User: What is the target, and where does the binder sit on it?

Advisor: The target is the growth inhibitor PemK from Pseudonocardiales. The site combines a helical surface with nearby loop and strand residues. All structures and outcomes here come from computation, not from measurements of binding.

User: Here is the target sequence: MRRGELWRSPSSIRDRVVLLVTSQTLIDQGVTMLYAVEATADDPGPSLLTIPVLVAGQQHWLNIQRGLTRVYRGNLTESYGMAGPAVLEQLDALLRVALDL

And here is the starting 68-residue minibinder: SEEEEERLVREVVAEAREILRRDPETIVAALLPVFKRRRLPRRIYNRVFLRALQILVEEAKEEEAAEQ

Modelled complex:
Amino acid sequence: MRRGELWRSPSSIRDRVVLLVTSQTLIDQGVTMLYAVEATADDPGPSLLTIPVLVAGQQHWLNIQRGLTRVYRGNLTESYGMAGPAVLEQLDALLRVALDL
Amino acid sequence: SEEEEERLVREVVAEAREILRRDPETIVAALLPVFKRRRLPRRIYNRVFLRALQILVEEAKEEEAAEQ
Repeated sequence: MRRGELWRSPSSIRDRVVLLVTSQTLIDQGVTMLYAVEATADDPGPSLLTIPVLVAGQQHWLNIQRGLTRVYRGNLTESYGMAGPAVLEQLDALLRVALDL
Repeated sequence: SEEEEERLVREVVAEAREILRRDPETIVAALLPVFKRRRLPRRIYNRVFLRALQILVEEAKEEEAAEQ
């Protein structure tokens, strides 16, 4: 389990895909609660704080404004692998800007 | 100063527009190389990047609306 990895995270409402953003150090320490950004298959059009990403070859969009969330480690069911360095660079820039880091 | 920062916003927006014309990427992806060249202090980076992003997103929304 790695920062920048896409995981299936079902909820009571819908089947979700999330990208893990919790530090790798905390992930390695086995923290139960992880910070993540939801990826959805609905094209938002031009919008602030969204990034295109492929999930198992299917187009999704990360949304920081709407999709920044917490997930339980035990609720992650399937890995889709790493989002890739270009997606992570964009996401890190948007997180810094959105949170004034 | 506010005037210098506003001028910088206009400059980075113009550079990102040029990148988007040559290579259709996301707006964020177009802004990244523009900012890497400048090595701005963190607070200036965050304000200018967000302002530039807002301008370019609004332009894209207007362009999309005009095509309908």

How do they meet?

Advisor: The binder's second helix lies against target Glu89, Gln90 and Leu94, and the loop before it touches Pro52. Its third helix runs from target Asp100 and Leu101, past Val97, to the loop bearing Pro46, Ser47 and Leu48. Each candidate mutates the binder and is compared with the parent sequence, the best design so far.

User: What happens with Val28 to Ala, Leu32 to Ile, Asn46 to Ser and Leu50 to Tyr together?

Advisor: This candidate is predicted to bind far worse and has no reliable pose. In the parent, Val28 and Leu32 share target Gln90, Asn46 hydrogen-bonds to Asp100, and Leu50 rests on Leu48 and Val97. Both helices change, so no single mutation can be blamed.

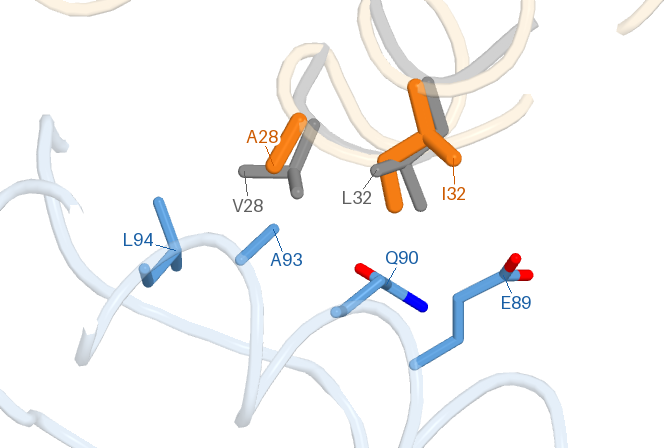
Leu32 to Ile and Val28 to Ala near target Glu89, Gln90 and Leu94, with old side chains gray, new ones orange and target residues blue. Dashes in these pictures mark polar contacts in a single prediction; a bond that most other predictions lack is treated as absent in the text.

User: What about Asn46 to Glu alone?

Advisor: Predicted binding is much weaker, with no dependable placement. A neutral amide that hydrogen-bonds to target Asp100 becomes a longer, negatively charged side chain, which may crowd the site and repel that aspartate.

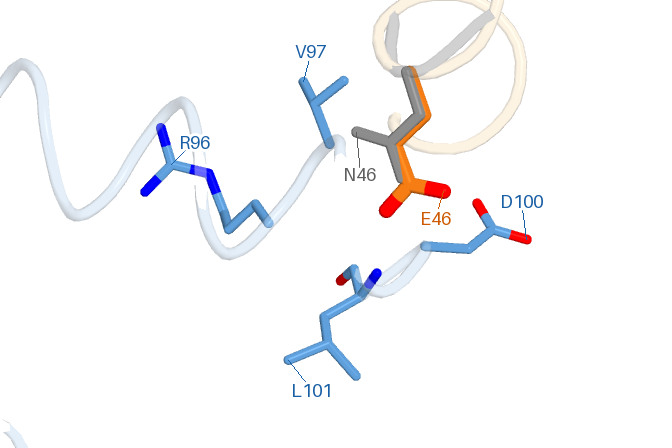
Asn46 to Glu, laid onto the parent's pose, near target Arg96, Val97 and Asp100.

User: And Thr26 to Ser?

Advisor: Predicted binding is improved, and this becomes the parent sequence. Like threonine, serine touches target Pro52 and hydrogen-bonds to Gln90. Dropping the methyl group may ease the fit of this loop, though the contacts show no difference.

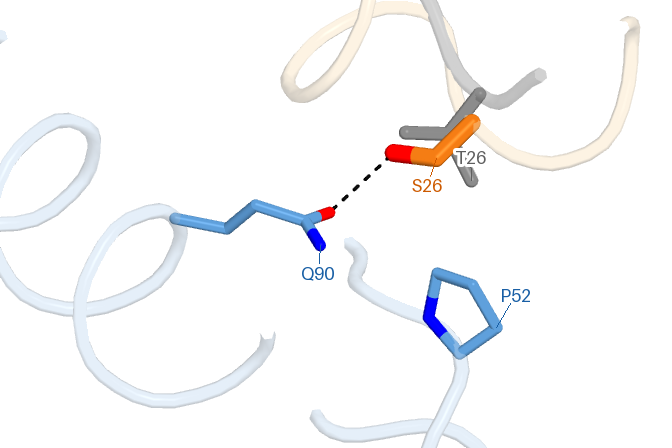
Thr26 to Ser beside target Pro52 and Gln90.

User: How does Val28 to Thr fare?

Advisor: It is expected to be a stronger binder and is carried forward. Threonine keeps valine's branched shape and its packing against target Gln90 and Leu94, and its hydroxyl may suit the polar glutamine. Elsewhere, binder Arg43 gains a salt bridge to Asp100 and Val57 reaches Leu48, so the benefit could be indirect.

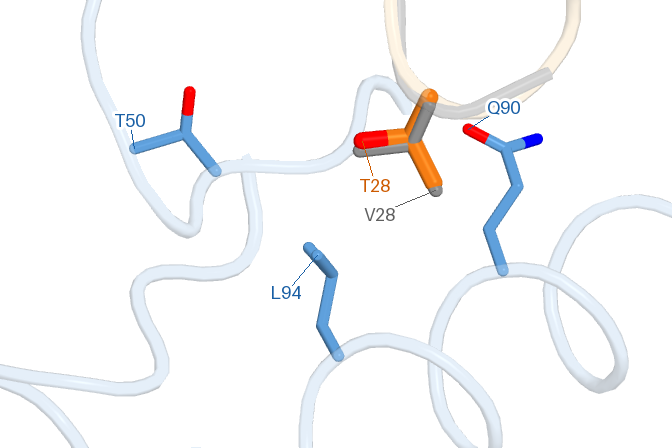
Val28 to Thr with target Thr50, Gln90 and Leu94.

User: What does Asn46 to Trp do?

Advisor: The candidate is predicted to bind much worse, and its position is uncertain. Asn46 in the parent sits against target Val97 while hydrogen-bonding to Asp100. An indole ring probably cannot fit there, which agrees with glutamate in suggesting limited room.

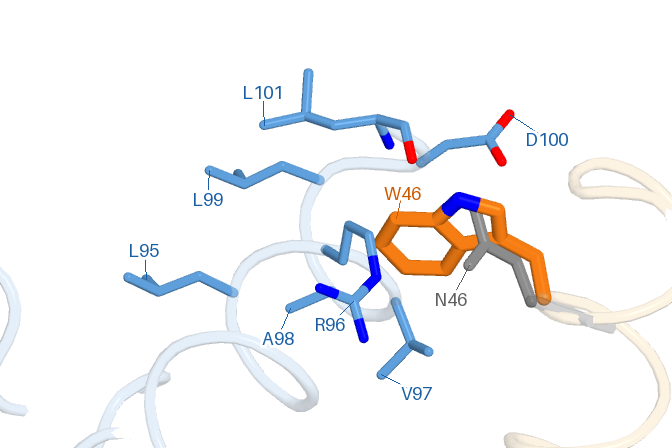
Asn46 to Trp, overlaid on the parent's pose, near target Arg96, Val97 and Asp100.

User: Suppose we combine Ser26 to Pro, Arg42 to Gly, Tyr45 to Phe and Gln54 to Tyr.

Advisor: Predicted binding is reduced. Pro26 still touches target Pro52 but has no hydroxyl for Gln90. Gly42 gives up packing on Leu101 and makes a backbone hydrogen bond to Arg96. Phe45 trades tyrosine's hydrogen bond to Arg96 for packing against Arg96 and Val97, and Tyr54 only grazes Leu48, where glutamine packed. Any of these could contribute.

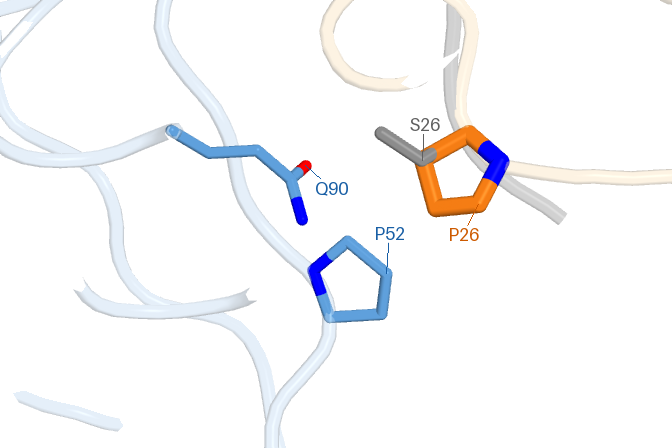
Ser26 to Pro next to target Pro52 and Gln90.

User: What about Glu64 to Arg?

Advisor: Predicted binding is essentially unchanged, so the parent stays. Either side chain, late in the third helix, lies against target Pro46. Proline is uncharged, which may be why reversing the charge matters little.

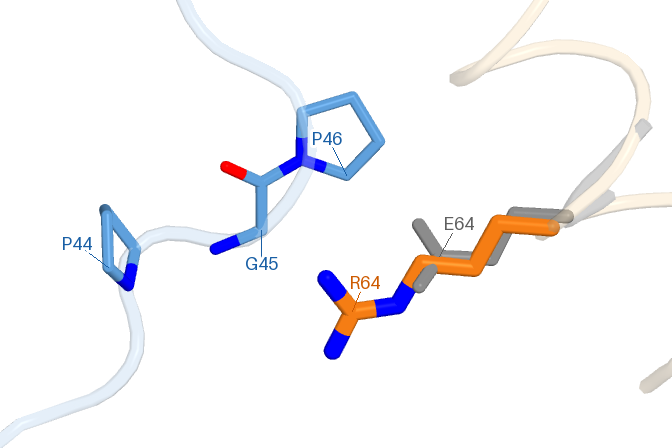
Glu64 to Arg near target Pro44, Gly45 and Pro46.

User: And Lys36 to Arg?

Advisor: It is predicted to bind about as well as the parent and is not kept. Both positive side chains form a salt bridge from the second helix to target Glu89. Binder Leu50 slips off Leu48 with no evident cost.

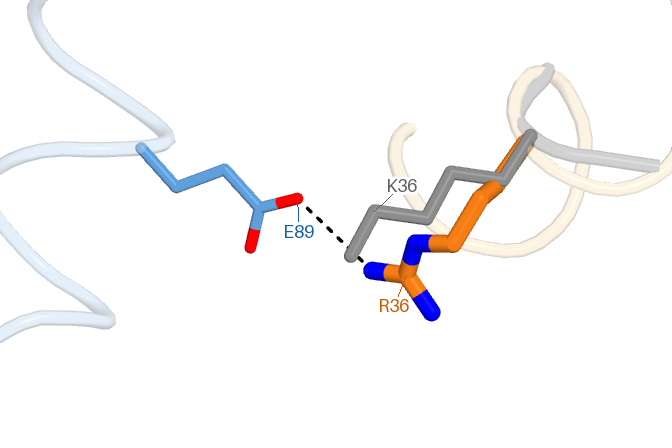
Lys36 to Arg opposite target Glu89.

User: What comes of Glu63 to Ala?

Advisor: Predicted binding stays about level, and the parent remains. Neither residue makes a lasting contact with the target, although binder Leu50 again loses its packing on Leu48.

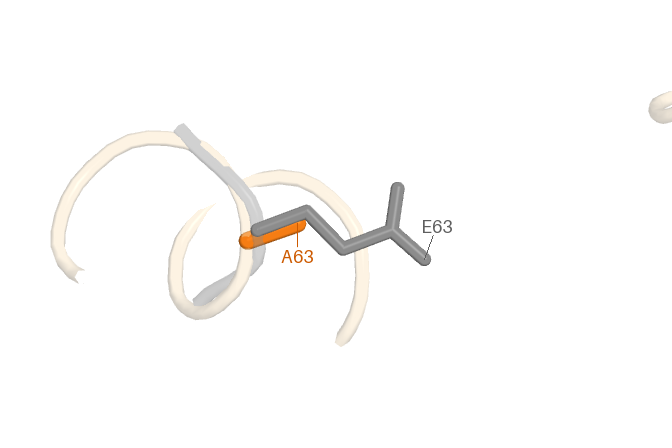
Glu63 to Ala, with no target residue close enough to draw.

User: How about Ala29 to Glu, Tyr45 to Phe, Phe49 to Met and Lys61 to Arg?

Advisor: This is expected to be a far weaker binder, with no trustworthy pose. In the parent, these positions meet target Gln90, Arg96, Val97 and Pro46, respectively. Glutamate may crowd Gln90, or flexible methionine may cover Val97 less well than a ring, but neither is tested alone.

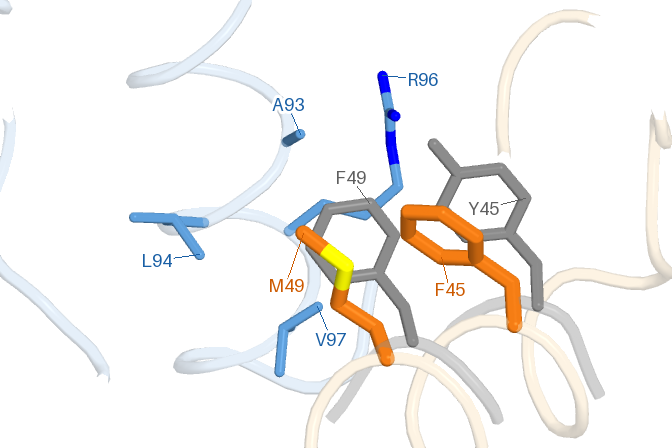
Phe49 to Met and Tyr45 to Phe near target Ala93, Leu94, Arg96 and Val97.

User: What does Leu53 to Ala do?

Advisor: Predicted binding is roughly unchanged, and the mutation is not retained. Alanine hardly reaches target Leu48, where leucine packed, and binder Leu50 loses that contact too. Meanwhile, binder Tyr45 gains packing on Val97 and Phe49 on Leu94, which may compensate.

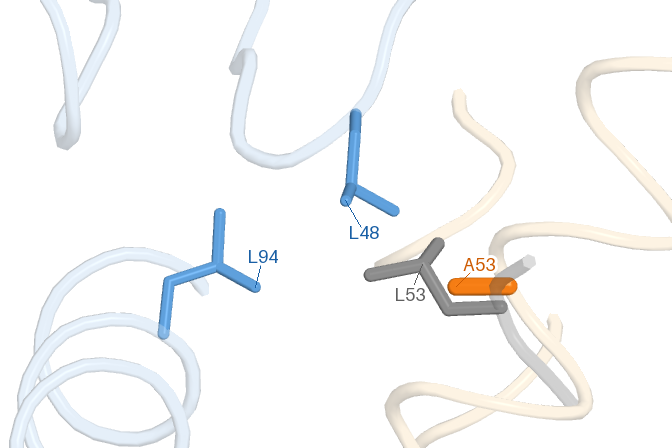
Leu53 to Ala with target Leu48 and Leu94.

User: What if we combine Lys36 to Arg, Arg38 to Leu, Tyr45 to Trp and Glu64 to Arg?

Advisor: The candidate is predicted to bind better and becomes the parent sequence. Trp45 exchanges tyrosine's hydrogen bond to target Arg96 for broad packing across Ala93, Arg96 and Val97. Arg36 keeps the Glu89 salt bridge, Arg64 stays on Pro46, and position 38 has no steady contact before or after.

The gain comes even though binder Arg43 and Asn46 lose their polar links to Asp100, and Leu50 its packing on Leu48. Since Arg36 and Arg64 each make little difference alone, the larger ring at 45 is a plausible cause, but no candidate isolates it.

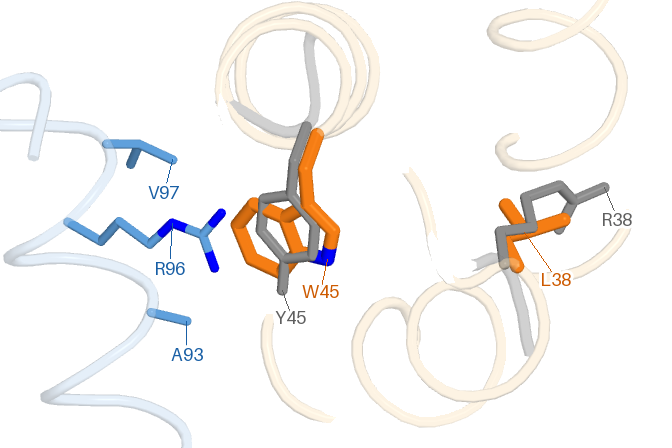
Tyr45 to Trp and Arg38 to Leu, shown with target Ala93, Arg96 and Val97.

User: And Arg42 to Trp?

Advisor: Predicted binding is weaker. Tryptophan keeps arginine's packing on target Leu101 and adds a hydrogen bond to its backbone, while binder Arg43 regains the Asp100 salt bridge. These contacts do not explain the decline. Perhaps a flexible, positive side chain better suits the target's acidic C-terminal end.

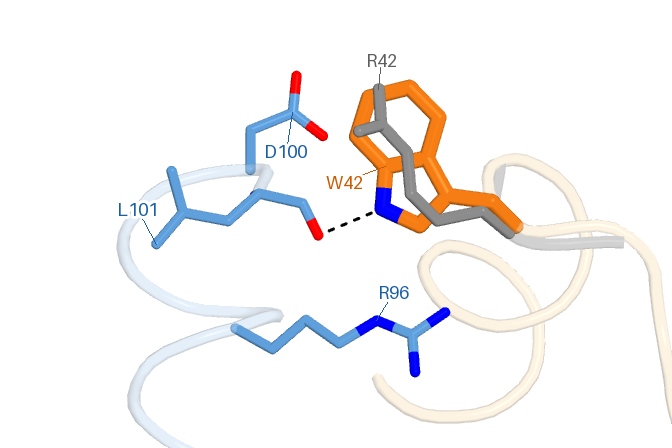
Arg42 to Trp near target Arg96, Asp100 and Leu101.

User: What about Glu67 to Gln?

Advisor: Predicted binding is much the same, so the parent stands. This position, near the binder's C-terminus, has no persistent target contact with or without its charge.

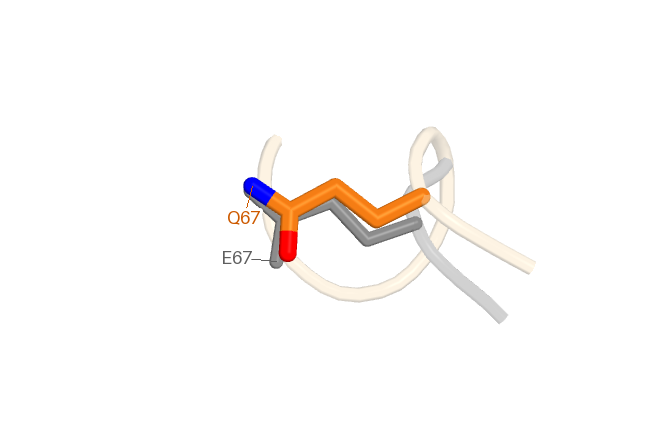
Glu67 to Gln, with no target residue near enough to show.

User: How does Val57 to Thr compare?

Advisor: It is expected to bind about equally well and is not adopted. Threonine has nearly valine's shape and packs against the same target residues, Ser47 and Leu48. Its hydroxyl brings no apparent advantage.

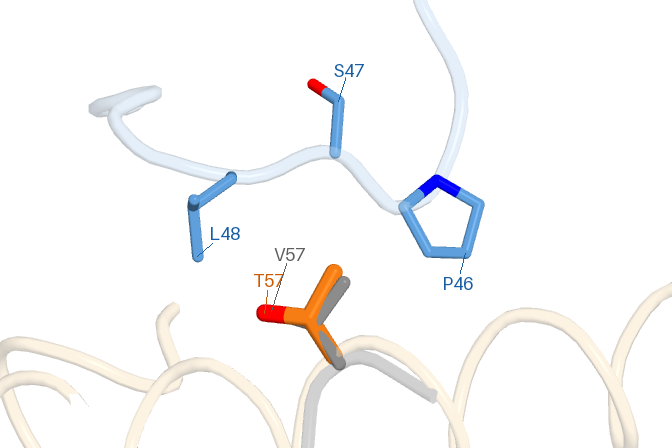
Val57 to Thr beside target Pro46, Ser47 and Leu48.

User: What happens with Ser26 to Trp, Thr28 to Tyr, Leu32 to His and Leu53 to Phe?

Advisor: Predicted binding is greatly reduced, and no convincing pose emerges. The parent's Ser26, Thr28 and Leu32 cluster around target Gln90, while Leu53 meets Leu48. Rings at all these positions probably overfill the interface, though their separate effects are unknown.

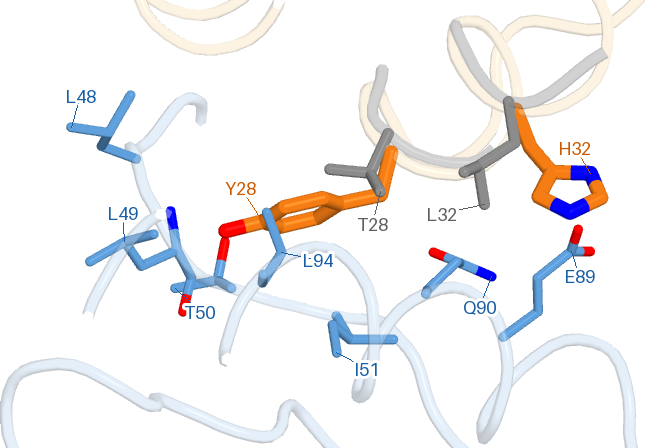
Thr28 to Tyr and Leu32 to His, laid onto the parent's pose, near target Glu89, Gln90 and Leu94.

User: And Glu25 to Asp, Arg36 to Tyr, Leu50 to Trp and Val57 to Ile?

Advisor: This candidate is predicted to bind far worse and cannot be placed reliably. In the parent, Glu25 touches target Pro52, Arg36 pairs with Glu89, Leu50 only brushes Leu48, and Val57 lies on Ser47 and Leu48. Tyrosine cannot form the salt bridge, and tryptophan may be too bulky, but the cause is unresolved.

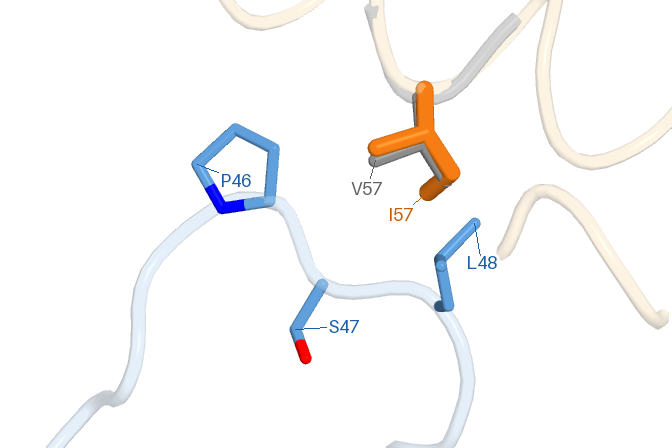
Val57 to Ile near target Pro46, Ser47 and Leu48.

User: Which design is best overall?

Advisor: It is the one carrying Thr26 to Ser, Val28 to Thr, Lys36 to Arg, Arg38 to Leu, Tyr45 to Trp and Glu64 to Arg. It is predicted to bind far better than the starting design, with a confidently modelled interface.

Its sequence is: SEEEEERLVREVVAEAREILRRDPESITAALLPVFRRLRLPRRIWNRVFLRALQILVEEAKEERAAEQ

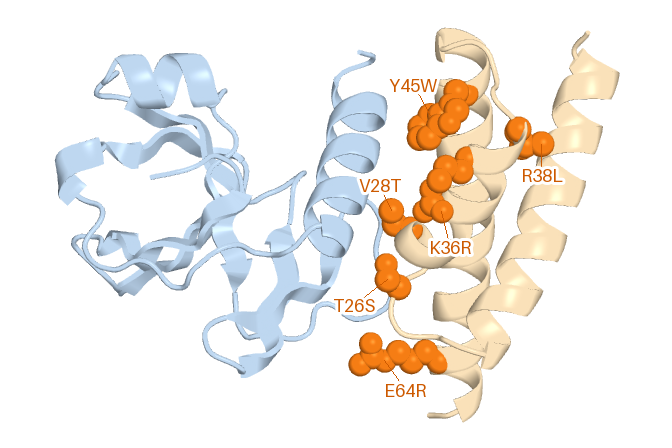
The final complex, with the target pale blue, the binder pale orange and side chains that differ from the start as orange spheres.

User: What does this target want from a binder?

Advisor: Around target Gln90, the predictions favor compact binder residues: small hydroxyl-bearing Ser26 and Thr28, alongside the retained Ala29 and Leu32. Target Glu89 pairs with a positive side chain at 36, either lysine or arginine. The surface of Ala93, Arg96 and Val97 appears to suit aromatic packing from Trp45 and Phe49, with compact, neutral Asn46 beside them. Against Leu101, arginine at 42 is preferred to tryptophan.

The target loop from Pro46 to Leu48 is more forgiving, accepting alanine at binder position 53, threonine at 57 and either charge at 64. The predictions argue most clearly against an acidic or bulky residue at 46. Candidates with rings crowded around Gln90, or with an aromatic at 50, also fare poorly, though those mutations appear only in combinations.